Client: The target is the biofilm development protein YmgB/AriR from Enterobacterales: MQIEAEQTVTEISDYLNVRETPTLSEVEILGTVVSGLLSSHYPVSNKAIIEGLVRHLEQETNISNQQGCRNLLELVLLSTQDDVI
The starting design is a 92-residue minibinder: MSSRRSSDIRRLQRLALRLLSVLLRIARSKGGRARSAVESFPRFIRRLKRRRSVEELREDMRELARDIKRRVEGEASEEDIEEIEDIIEELA

Backbone model:
């Protein structure tokens, strides 16, 4: 049985809540990334969110939003831990 | 003493993330109304960012959560609806 990426999104939400409360701008950025994944019918997984955040960061010119993307990337990457090893 | 305002804002930010998470859960398992709500969610957050008082922000978030509940009620499970209701109560 395939486990849906729904569990992955829930896990990211838990990590964000545990480490630091996201700002409204960070919630907006995450919403934009996952909305794009849903519209394109891509699975919403940690890897897809990481790729979406990297793309968002590459296009972003606002310094505060760039930092928000980096904060989200850090949180998602830490939640997987496999990326470090 | 502005520490209460800072704490209230953090609570509201947490609730915004929780609402997005519930929406994504519904949108992935059900269908189009929840997906439409996820697609419009960033615009609602942008509007919330323009609010200057915690009370205005709380009220707008409560209205958003109620509107989302209404939009997904035919698609969402009872458990998901109860989660949204809990969020609305936290915003009361």
């Amino acid at each position: 049985m395939q486990i849906e990426a729904e569990q992955t999104v829930t896990e990211i939400s838990d990590y964000l809540n545990v480490r630091e409360t996201p700002t409204l701008s960070e919630v907006e950025i995450l919403g934009t990334v996952v909305s794009g994944l849903l519209s394109s019918h891509y699975p919403v997984s940690n890897k897809a969110i990481i790729e979406g955040l990297v793309r968002h960061l590459e296009q972003e010119t606002n310094i505060s939003n760039q930092q928000g993307c980096r904060n989200l990337l850090e949180l998602v990457l830490l939640s997987t831990q496999d990326d470090v090893i | 003493m502005s520490s209460r305002r800072s704490s209230d804002i953090r609570r509201l930010q947490r609730l915004a993330l929780r609402l997005l998470s519930v929406l994504l859960r519904i949108a992935r398992s059900k269908g189009g109304r929840a997906r439409s709500a996820v697609e419009s969610f960033p615009r609602f957050i942008r509007r919330l960012k323009r609010r200057r008082s915690v009370e205005e922000l709380r009220e707008d978030m409560r209205e958003l959560a109620r509107d989302i509940k209404r939009r997904v009620e035919g698609e969402a499970s009872e458990e998901d609806i109860e989660e949204i209701e809990d969020i609305i109560e936290e915003l009361a």
How does it sit?

Consultant: Structures and outcomes here all come from computer prediction, with nothing measured in a lab. Binder helix 1 runs along target S13, the T21 to T23 loop, L30 and V34. Binder helix 2 follows the target helix from L24 to S39, with binder R46 and K49 forming salt bridges to target E28. From helix 3, binder L57 reaches target L24.

Client: The first round is Q13F/L17F/R25Q/E39K. Binder Q13 and L17 flank target P22, binder R25 has no steady contact, and binder E39 hydrogen-bonds to target S39. How does that look for binding?

Consultant: Poor; predicted binding deteriorates sharply. No reliable pose emerges, so no single mutation can be blamed.

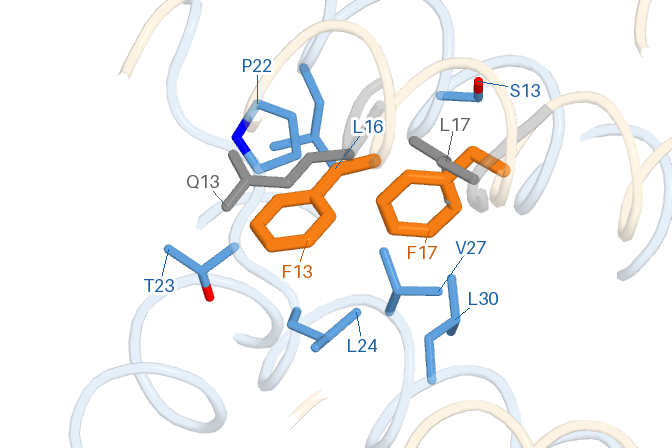
L17F and Q13F near target S13, P22 and L24, with old side chains gray, new ones orange and target residues blue. Here and below, any dashes link polar atoms that lie close in one sampled model; a bond that most other predictions lack is treated as absent in the text.

Client: Binder R14 hydrogen-bonds to target T21, and binder S21 to target S13. Binder L20 meets target L30 and G31, and binder L57 target L24. Could R14H/L20I/S21L/L57E boost affinity?

Consultant: No, predicted binding falls steeply, with no dependable placement. Replacing hydrogen-bonding residues and putting charge beside a leucine may both contribute.

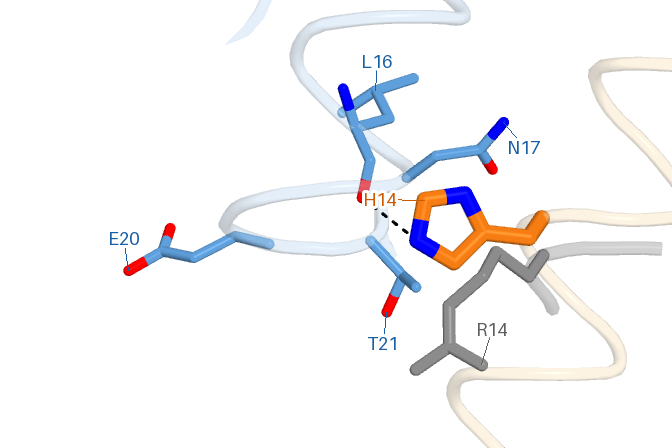
R14H near target N17 and T21.

Client: In helix 1, binder L17 touches target S13, L16 and P22, and binder L24 touches target V9 and V34. Would L17Y/L24T lose grip?

Consultant: No, its predicted grip tightens, and it becomes the current lead. Binder Y17 reaches target P22, L30 and L75, while binder T24 keeps target V34. Binder A16, A27 and V38 gain target V27, L38 and V34, respectively. The larger ring and smaller threonine may together let the helices settle closer.

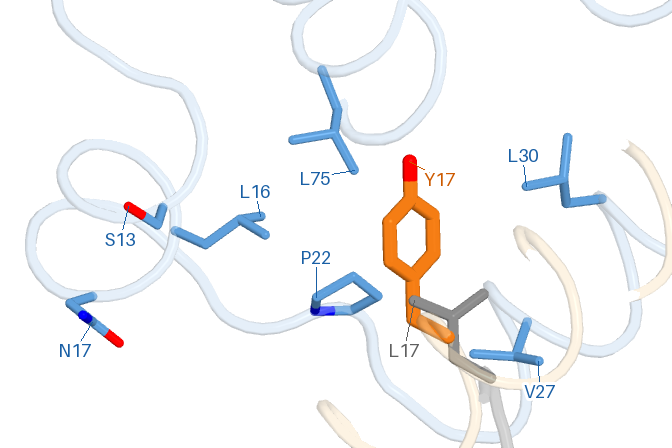
L17Y among target P22, L30 and L75.

Client: In helix 2, binder E39 bonds to target S39, and binder R46 pairs with target E28. Would E39D/R46A count as affinity-maturing?

Consultant: No, predicted affinity stays flat, so the current lead stands. The shorter D39 hydrogen-bonds to target S35, and binder A46 only grazes target E28. That salt bridge appears dispensable, perhaps because binder K49 supplies another.

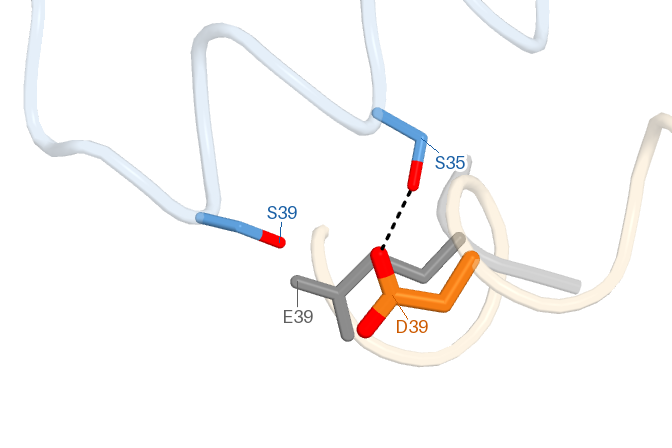
E39D beside target S35 and S39.

Client: Binder R10 rests on target T21. Binder K49 touches target L24, hydrogen-bonds to target S25 and pairs with target E28. What would you anticipate from R10A/K49I?

Consultant: A large predicted decline. Binder A10 has no steady partner, and I49 keeps only packing against target L24 and S25. Isoleucine cannot make lysine's polar bonds, a plausible cost alongside the lost loop contact.

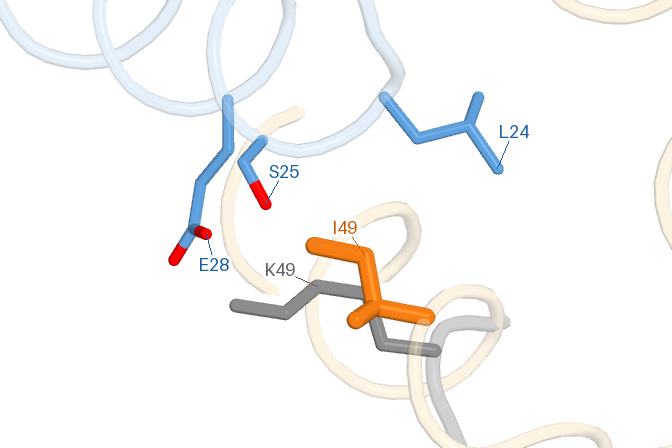
K49I beside target L24, S25 and E28.

Client: Binder A27 touches target L38, and binder K49 engages target S25 and E28. Is binding enhanced by A27V/K49D?

Consultant: No, it is predicted to be greatly diminished, without a trustworthy pose. Aspartate may repel target E28, and valine may crowd target L38.

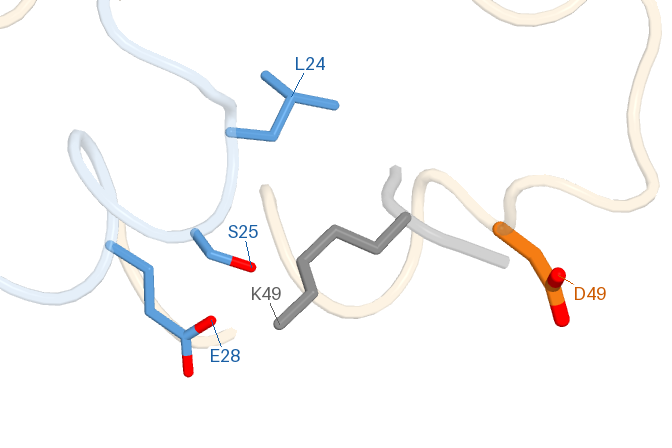
K49D overlaid on the earlier pose, near target S25 and E28.

Client: Binder Q13 lies against target T23 and L24, and binder T24 against target V34. How does Q13Y/T24N look?

Consultant: Poor; modelled binding deteriorates badly, and the placement is uncertain. Tyrosine may be too bulky beside the loop, or asparagine too polar for the target's valine.

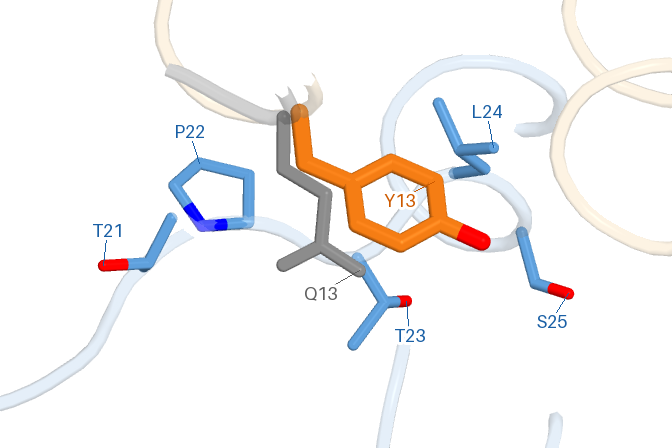
Q13Y overlaid on the earlier pose, near target T23 and L24.

Client: Binder R28 bonds to the backbone of target V44. Binder I45 covers target L24, V27 and E28, binder R46 pairs with that glutamate, and binder L48 grazes target L24. Could R28L/I45T/R46H/L48K boost binding?

Consultant: No, a steep reduction is predicted, with no convincing pose. Threonine may cover the nonpolar patch less well than isoleucine, though its effect is not isolated.

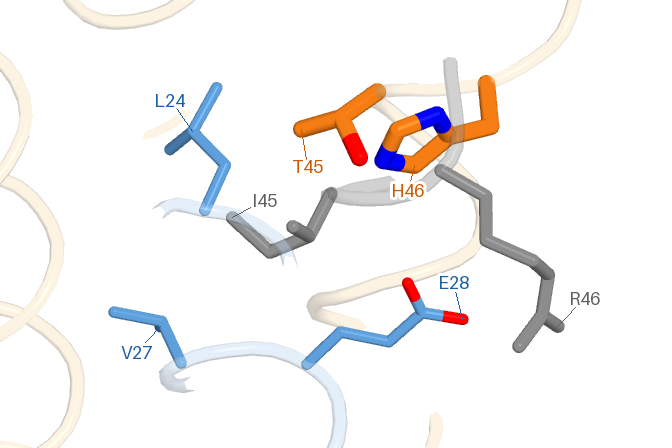
I45T and R46H overlaid on the earlier pose, near target L24, V27 and E28.

Client: Binder L20 sits against target L30 and G31, and binder R46 against target E28. Would L20Q/R46F lose grip?

Consultant: Yes, its predicted grip loosens greatly, leaving no reliable pose. Since losing binder R46 is tolerated in E39D/R46A, I suspect the polar glutamine on a nonpolar surface, though phenylalanine could also interfere.

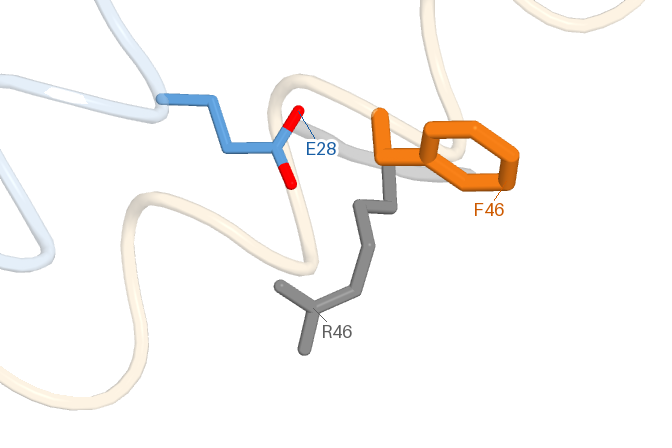
R46F overlaid on the earlier pose, beside target E28.

Client: Binder Q13 meets target T23 and L24, and binder V38 nestles among target V34, S35 and L38. Would Q13R/V38I mature affinity?

Consultant: No, predicted affinity erodes severely. Binder R13 trades target T23 for P22, and binder I38 loses target V34, although binder R10 gains a bond to the backbone of target N17. Larger side chains may fit poorly at either site.

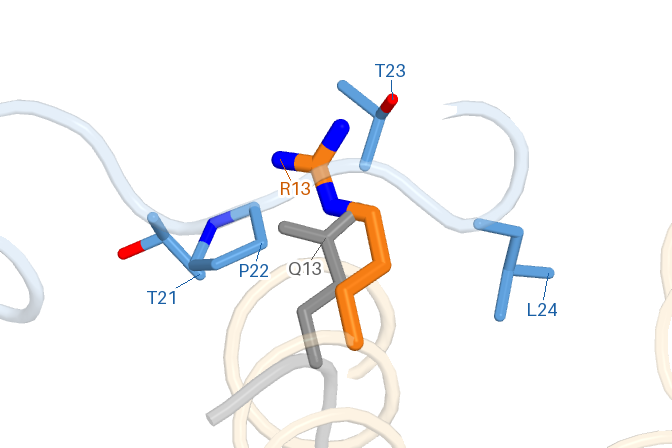
Q13R near target P22, T23 and L24.

Client: Binder R10 touches target T21, and binder Y17 touches target P22, L30 and L75. What would you anticipate from R10N/Y17W?

Consultant: Essentially no predicted change, so neither mutation is kept. Binder N10 only brushes target T21, while binder W17 spans target S13, P22, V27, L30 and L72. That site seems roomy, and its extra packing may offset the reduced loop contact.

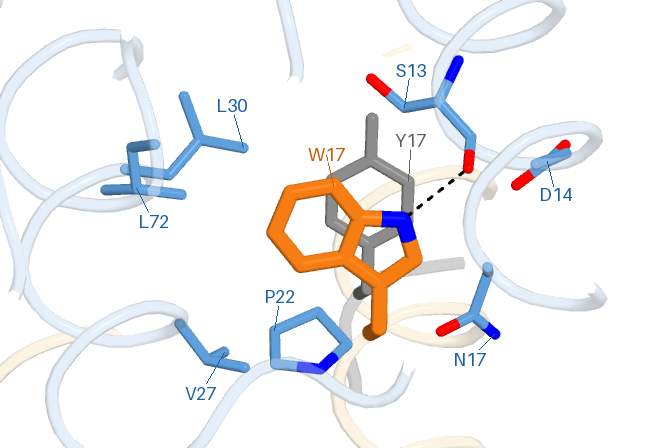
Y17W among target S13, P22, V27, L30 and L72.

Client: Binder K49 bonds to target S25 and E28, while E63 in binder helix 3 has no steady contact. Does K49G/E63R enhance binding?

Consultant: No, predicted binding is diminished. Binder G49 scarcely reaches target L24, and binder R63 finds no partner. Losing lysine's bonds is the likely cost, and glycine may also weaken the helix.

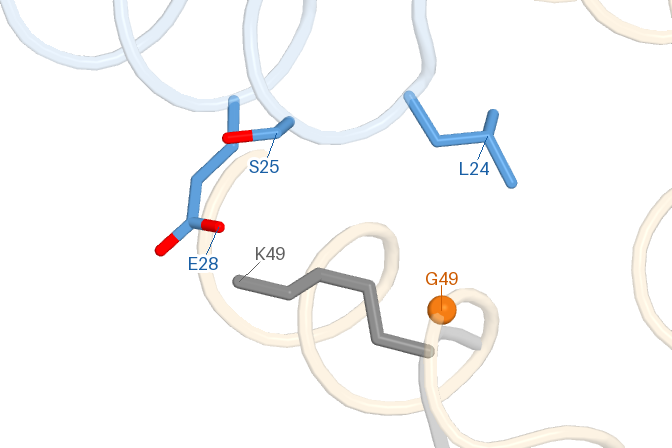
K49G near target L24, S25 and E28.

Client: Binder S7 has no steady contact, Q13 and Y17 flank the target loop, and binder R28 bonds to the backbone of target V44. How does S7R/Q13E/Y17F/R28Q look?

Consultant: Promising: predicted binding improves, making this the current lead. Binder E13 adds a hydrogen bond to the backbone of target L24, and binder F17 meets target I12, S13, P22 and L30. Binder Q28 touches target V44 without that bond, binder R7 stays free, and binder A16 loses target V27. Glutamate may suit the exposed backbone amides where the target helix begins, but the credit belongs to the set.

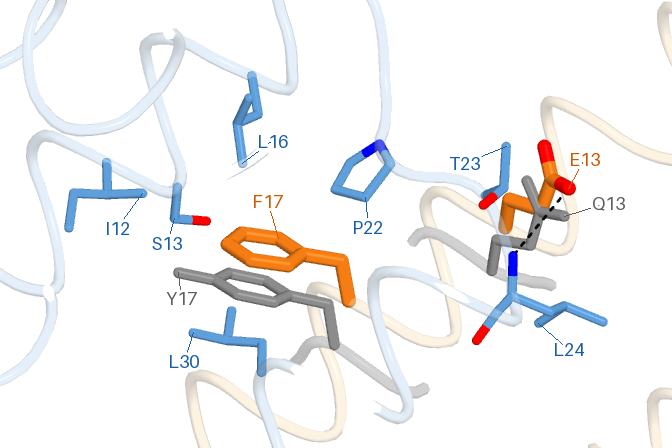
Y17F and Q13E near target I12, P22, L24 and L30.

Client: Binder I9 has no steady partner, and K49 engages target L24, S25 and E28. Could I9M/K49R boost affinity?

Consultant: No, predicted binding stays level, and the current lead stands. Binder M9 reaches target L24. Binder R49 keeps the salt bridge but drops the hydrogen bond to target S25, suggesting that positive charge matters most here.

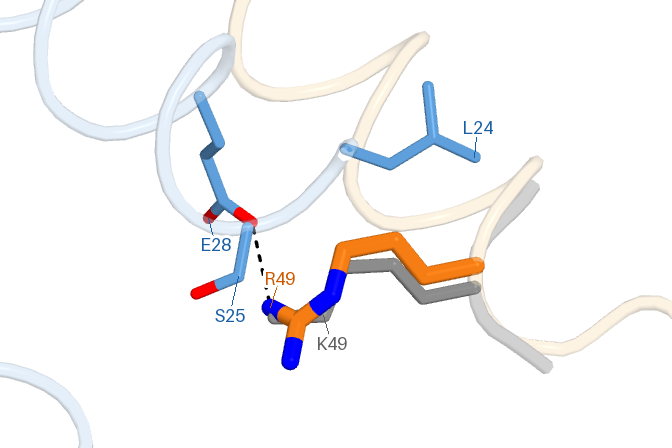
K49R beside target L24, S25 and E28.

Client: Binder L20 meets target L30 and G31; binder T24, target V34 and V44; binder R35, target L38; and binder I45, target L24, V27 and E28. Would L20F/T24I/R35A/I45V lose grip?

Consultant: Yes, its modelled grip loosens greatly. Binder F20 gains target V27 as binder V45 loses it. Binder I24 loses target V44, and binder A35 hardly reaches target L38. Redistributing bulk may spoil the fit between the helices.

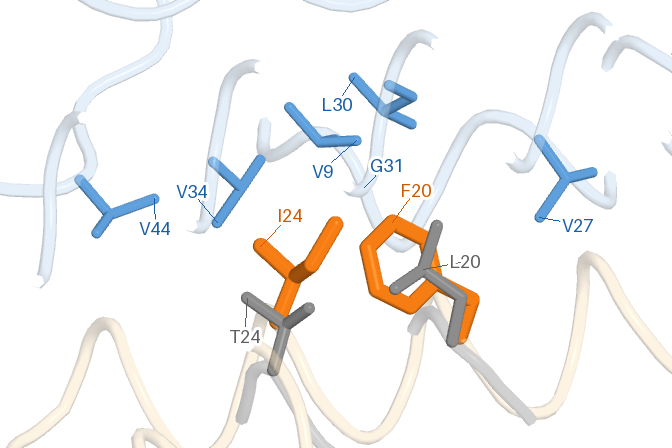
L20F and T24I near target V27, L30, G31 and V34.

Client: Binder T24 touches target V34 and V44, and binder R25 grazes target T10. Binder L57 and, faintly, L48 meet target L24. Would T24W/R25G/L48W/L57F be affinity-maturing?

Consultant: No, computed affinity erodes sharply. Binder W24 adds target V9, binder G25 brushes target E6, binder W48 has no steady contact, and F57 keeps target L24. These contacts don't explain the drop; glycine or the bulky rings might disturb the binder's fold.

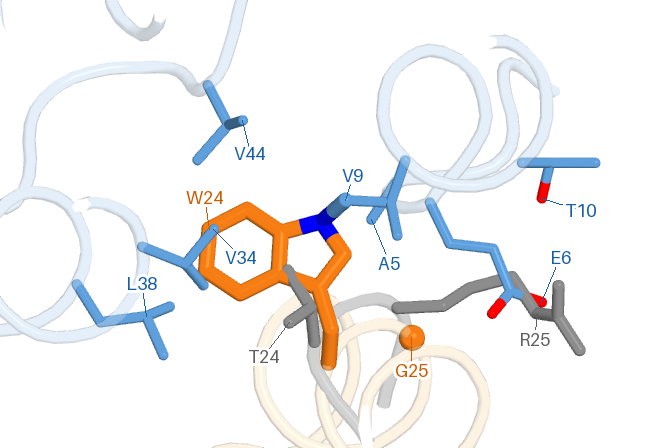
T24W and R25G near target E6, V9, V34 and V44.

Client: Binder E39 bonds to target S39, while binder I45, R46 and K49 surround target E28. What would you anticipate from E39Q/I45L/R46K/K49V?

Consultant: A large predicted decline. Binder Q39 and K46 preserve their polar bonds, but L45 loses target L24, and binder V49 touches only that leucine. A salt bridge from position 46 apparently cannot make up for those losses.

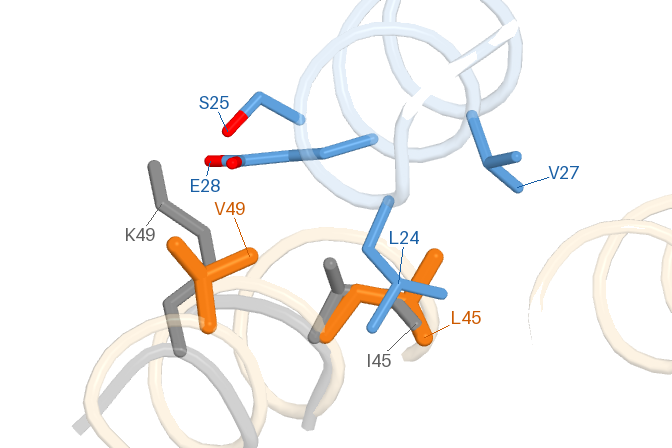
I45L and K49V near target L24, S25, V27 and E28.

Client: Binder S6 has no steady contact, and F17 meets target I12, S13, P22 and L30. Is binding enhanced by S6Y/F17H?

Consultant: Yes, predicted binding is enhanced, and this becomes the current lead. Binder Y6 rests on target V18, while binder H17 keeps only target P22. Binder R10 now hydrogen-bonds to the backbones of target V18 and T21. A firmer hold near the loop may outweigh the lost packing, though neither mutation is tested alone.

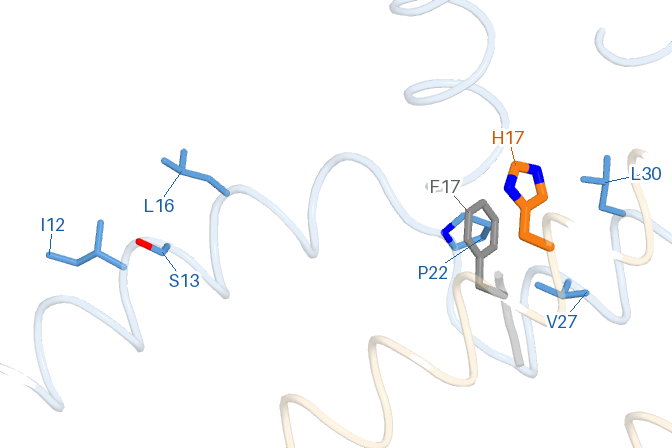
F17H near target I12, S13, P22 and L30.

Client: Binder S3 and R7 lack steady contacts. Binder R35 touches target L38, and binder V38 touches target V34, S35 and L38. How does S3Y/R7A/R35Q/V38A look?

Consultant: Poor; predicted binding deteriorates greatly. Binder Y3 and A7 stay free, and Q35 bonds to the backbone of target L38, but binder A38 only skims the surface. The pose shifts, and binder R10 loses its hold on target V18 and T21. Valine's bulk may help keep the binder seated.

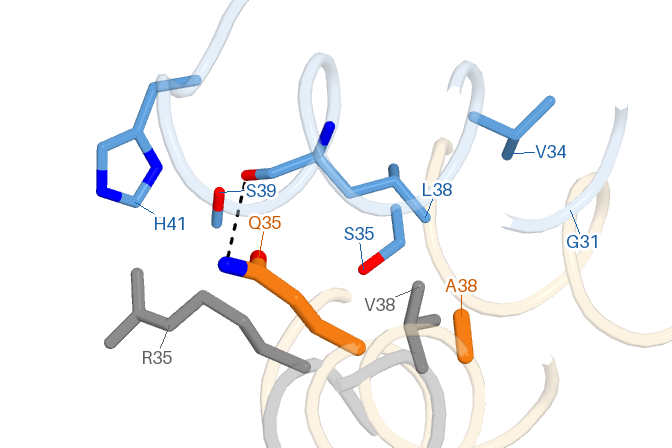
V38A and R35Q near target V34, S35 and L38.

Client: Which design comes out best overall?

Consultant: The S6Y/F17H lead, which differs from the start by S6Y/S7R/Q13E/L17H/L24T/R28Q: MSSRRYRDIRRLERLAHRLLSVLTRIAQSKGGRARSAVESFPRFIRRLKRRRSVEELREDMRELARDIKRRVEGEASEEDIEEIEDIIEELA
Its predicted binding is far better than the starting design's, and its interface is modelled with confidence.

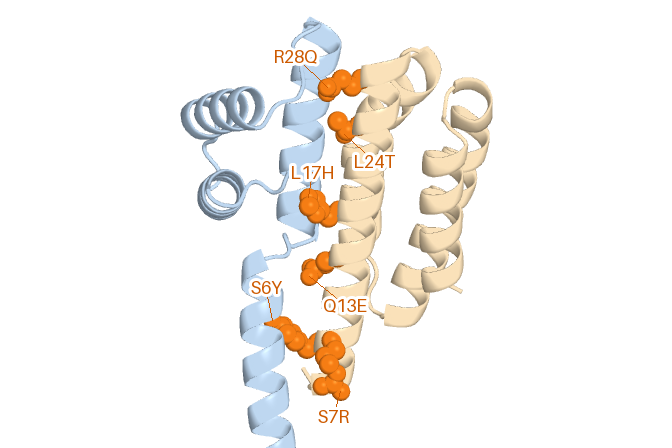
The final complex, with the target pale blue, the binder pale orange and side chains that differ from the start as orange spheres.

Client: What does this target want from a binder?

Consultant: The predictions favor a snug nonpolar core along the target helix: binder L20 on target L30 and G31, binder V38 on target V34 and L38, and binder I45 and L57 on target L24. Binder F41 and P42 also sit there, but are never varied.

Around that core, they favor lysine or arginine at binder position 49, facing target E28, while the charge at binder position 46 seems more expendable. Near the target loop, the favored combination has binder Y6 against target V18, with binder R10 and E13 bonding to target backbone. Binder position 17 accepts several different rings, and a small threonine suits position 24.

The predictions disfavor variants that remove the positive charge at binder position 49, put an aromatic or arginine at 13, replace threonine at 24, or alter the shape or polarity of 20, 38 and 45. Every round combines mutations, so these preferences are inferences from recurring patterns.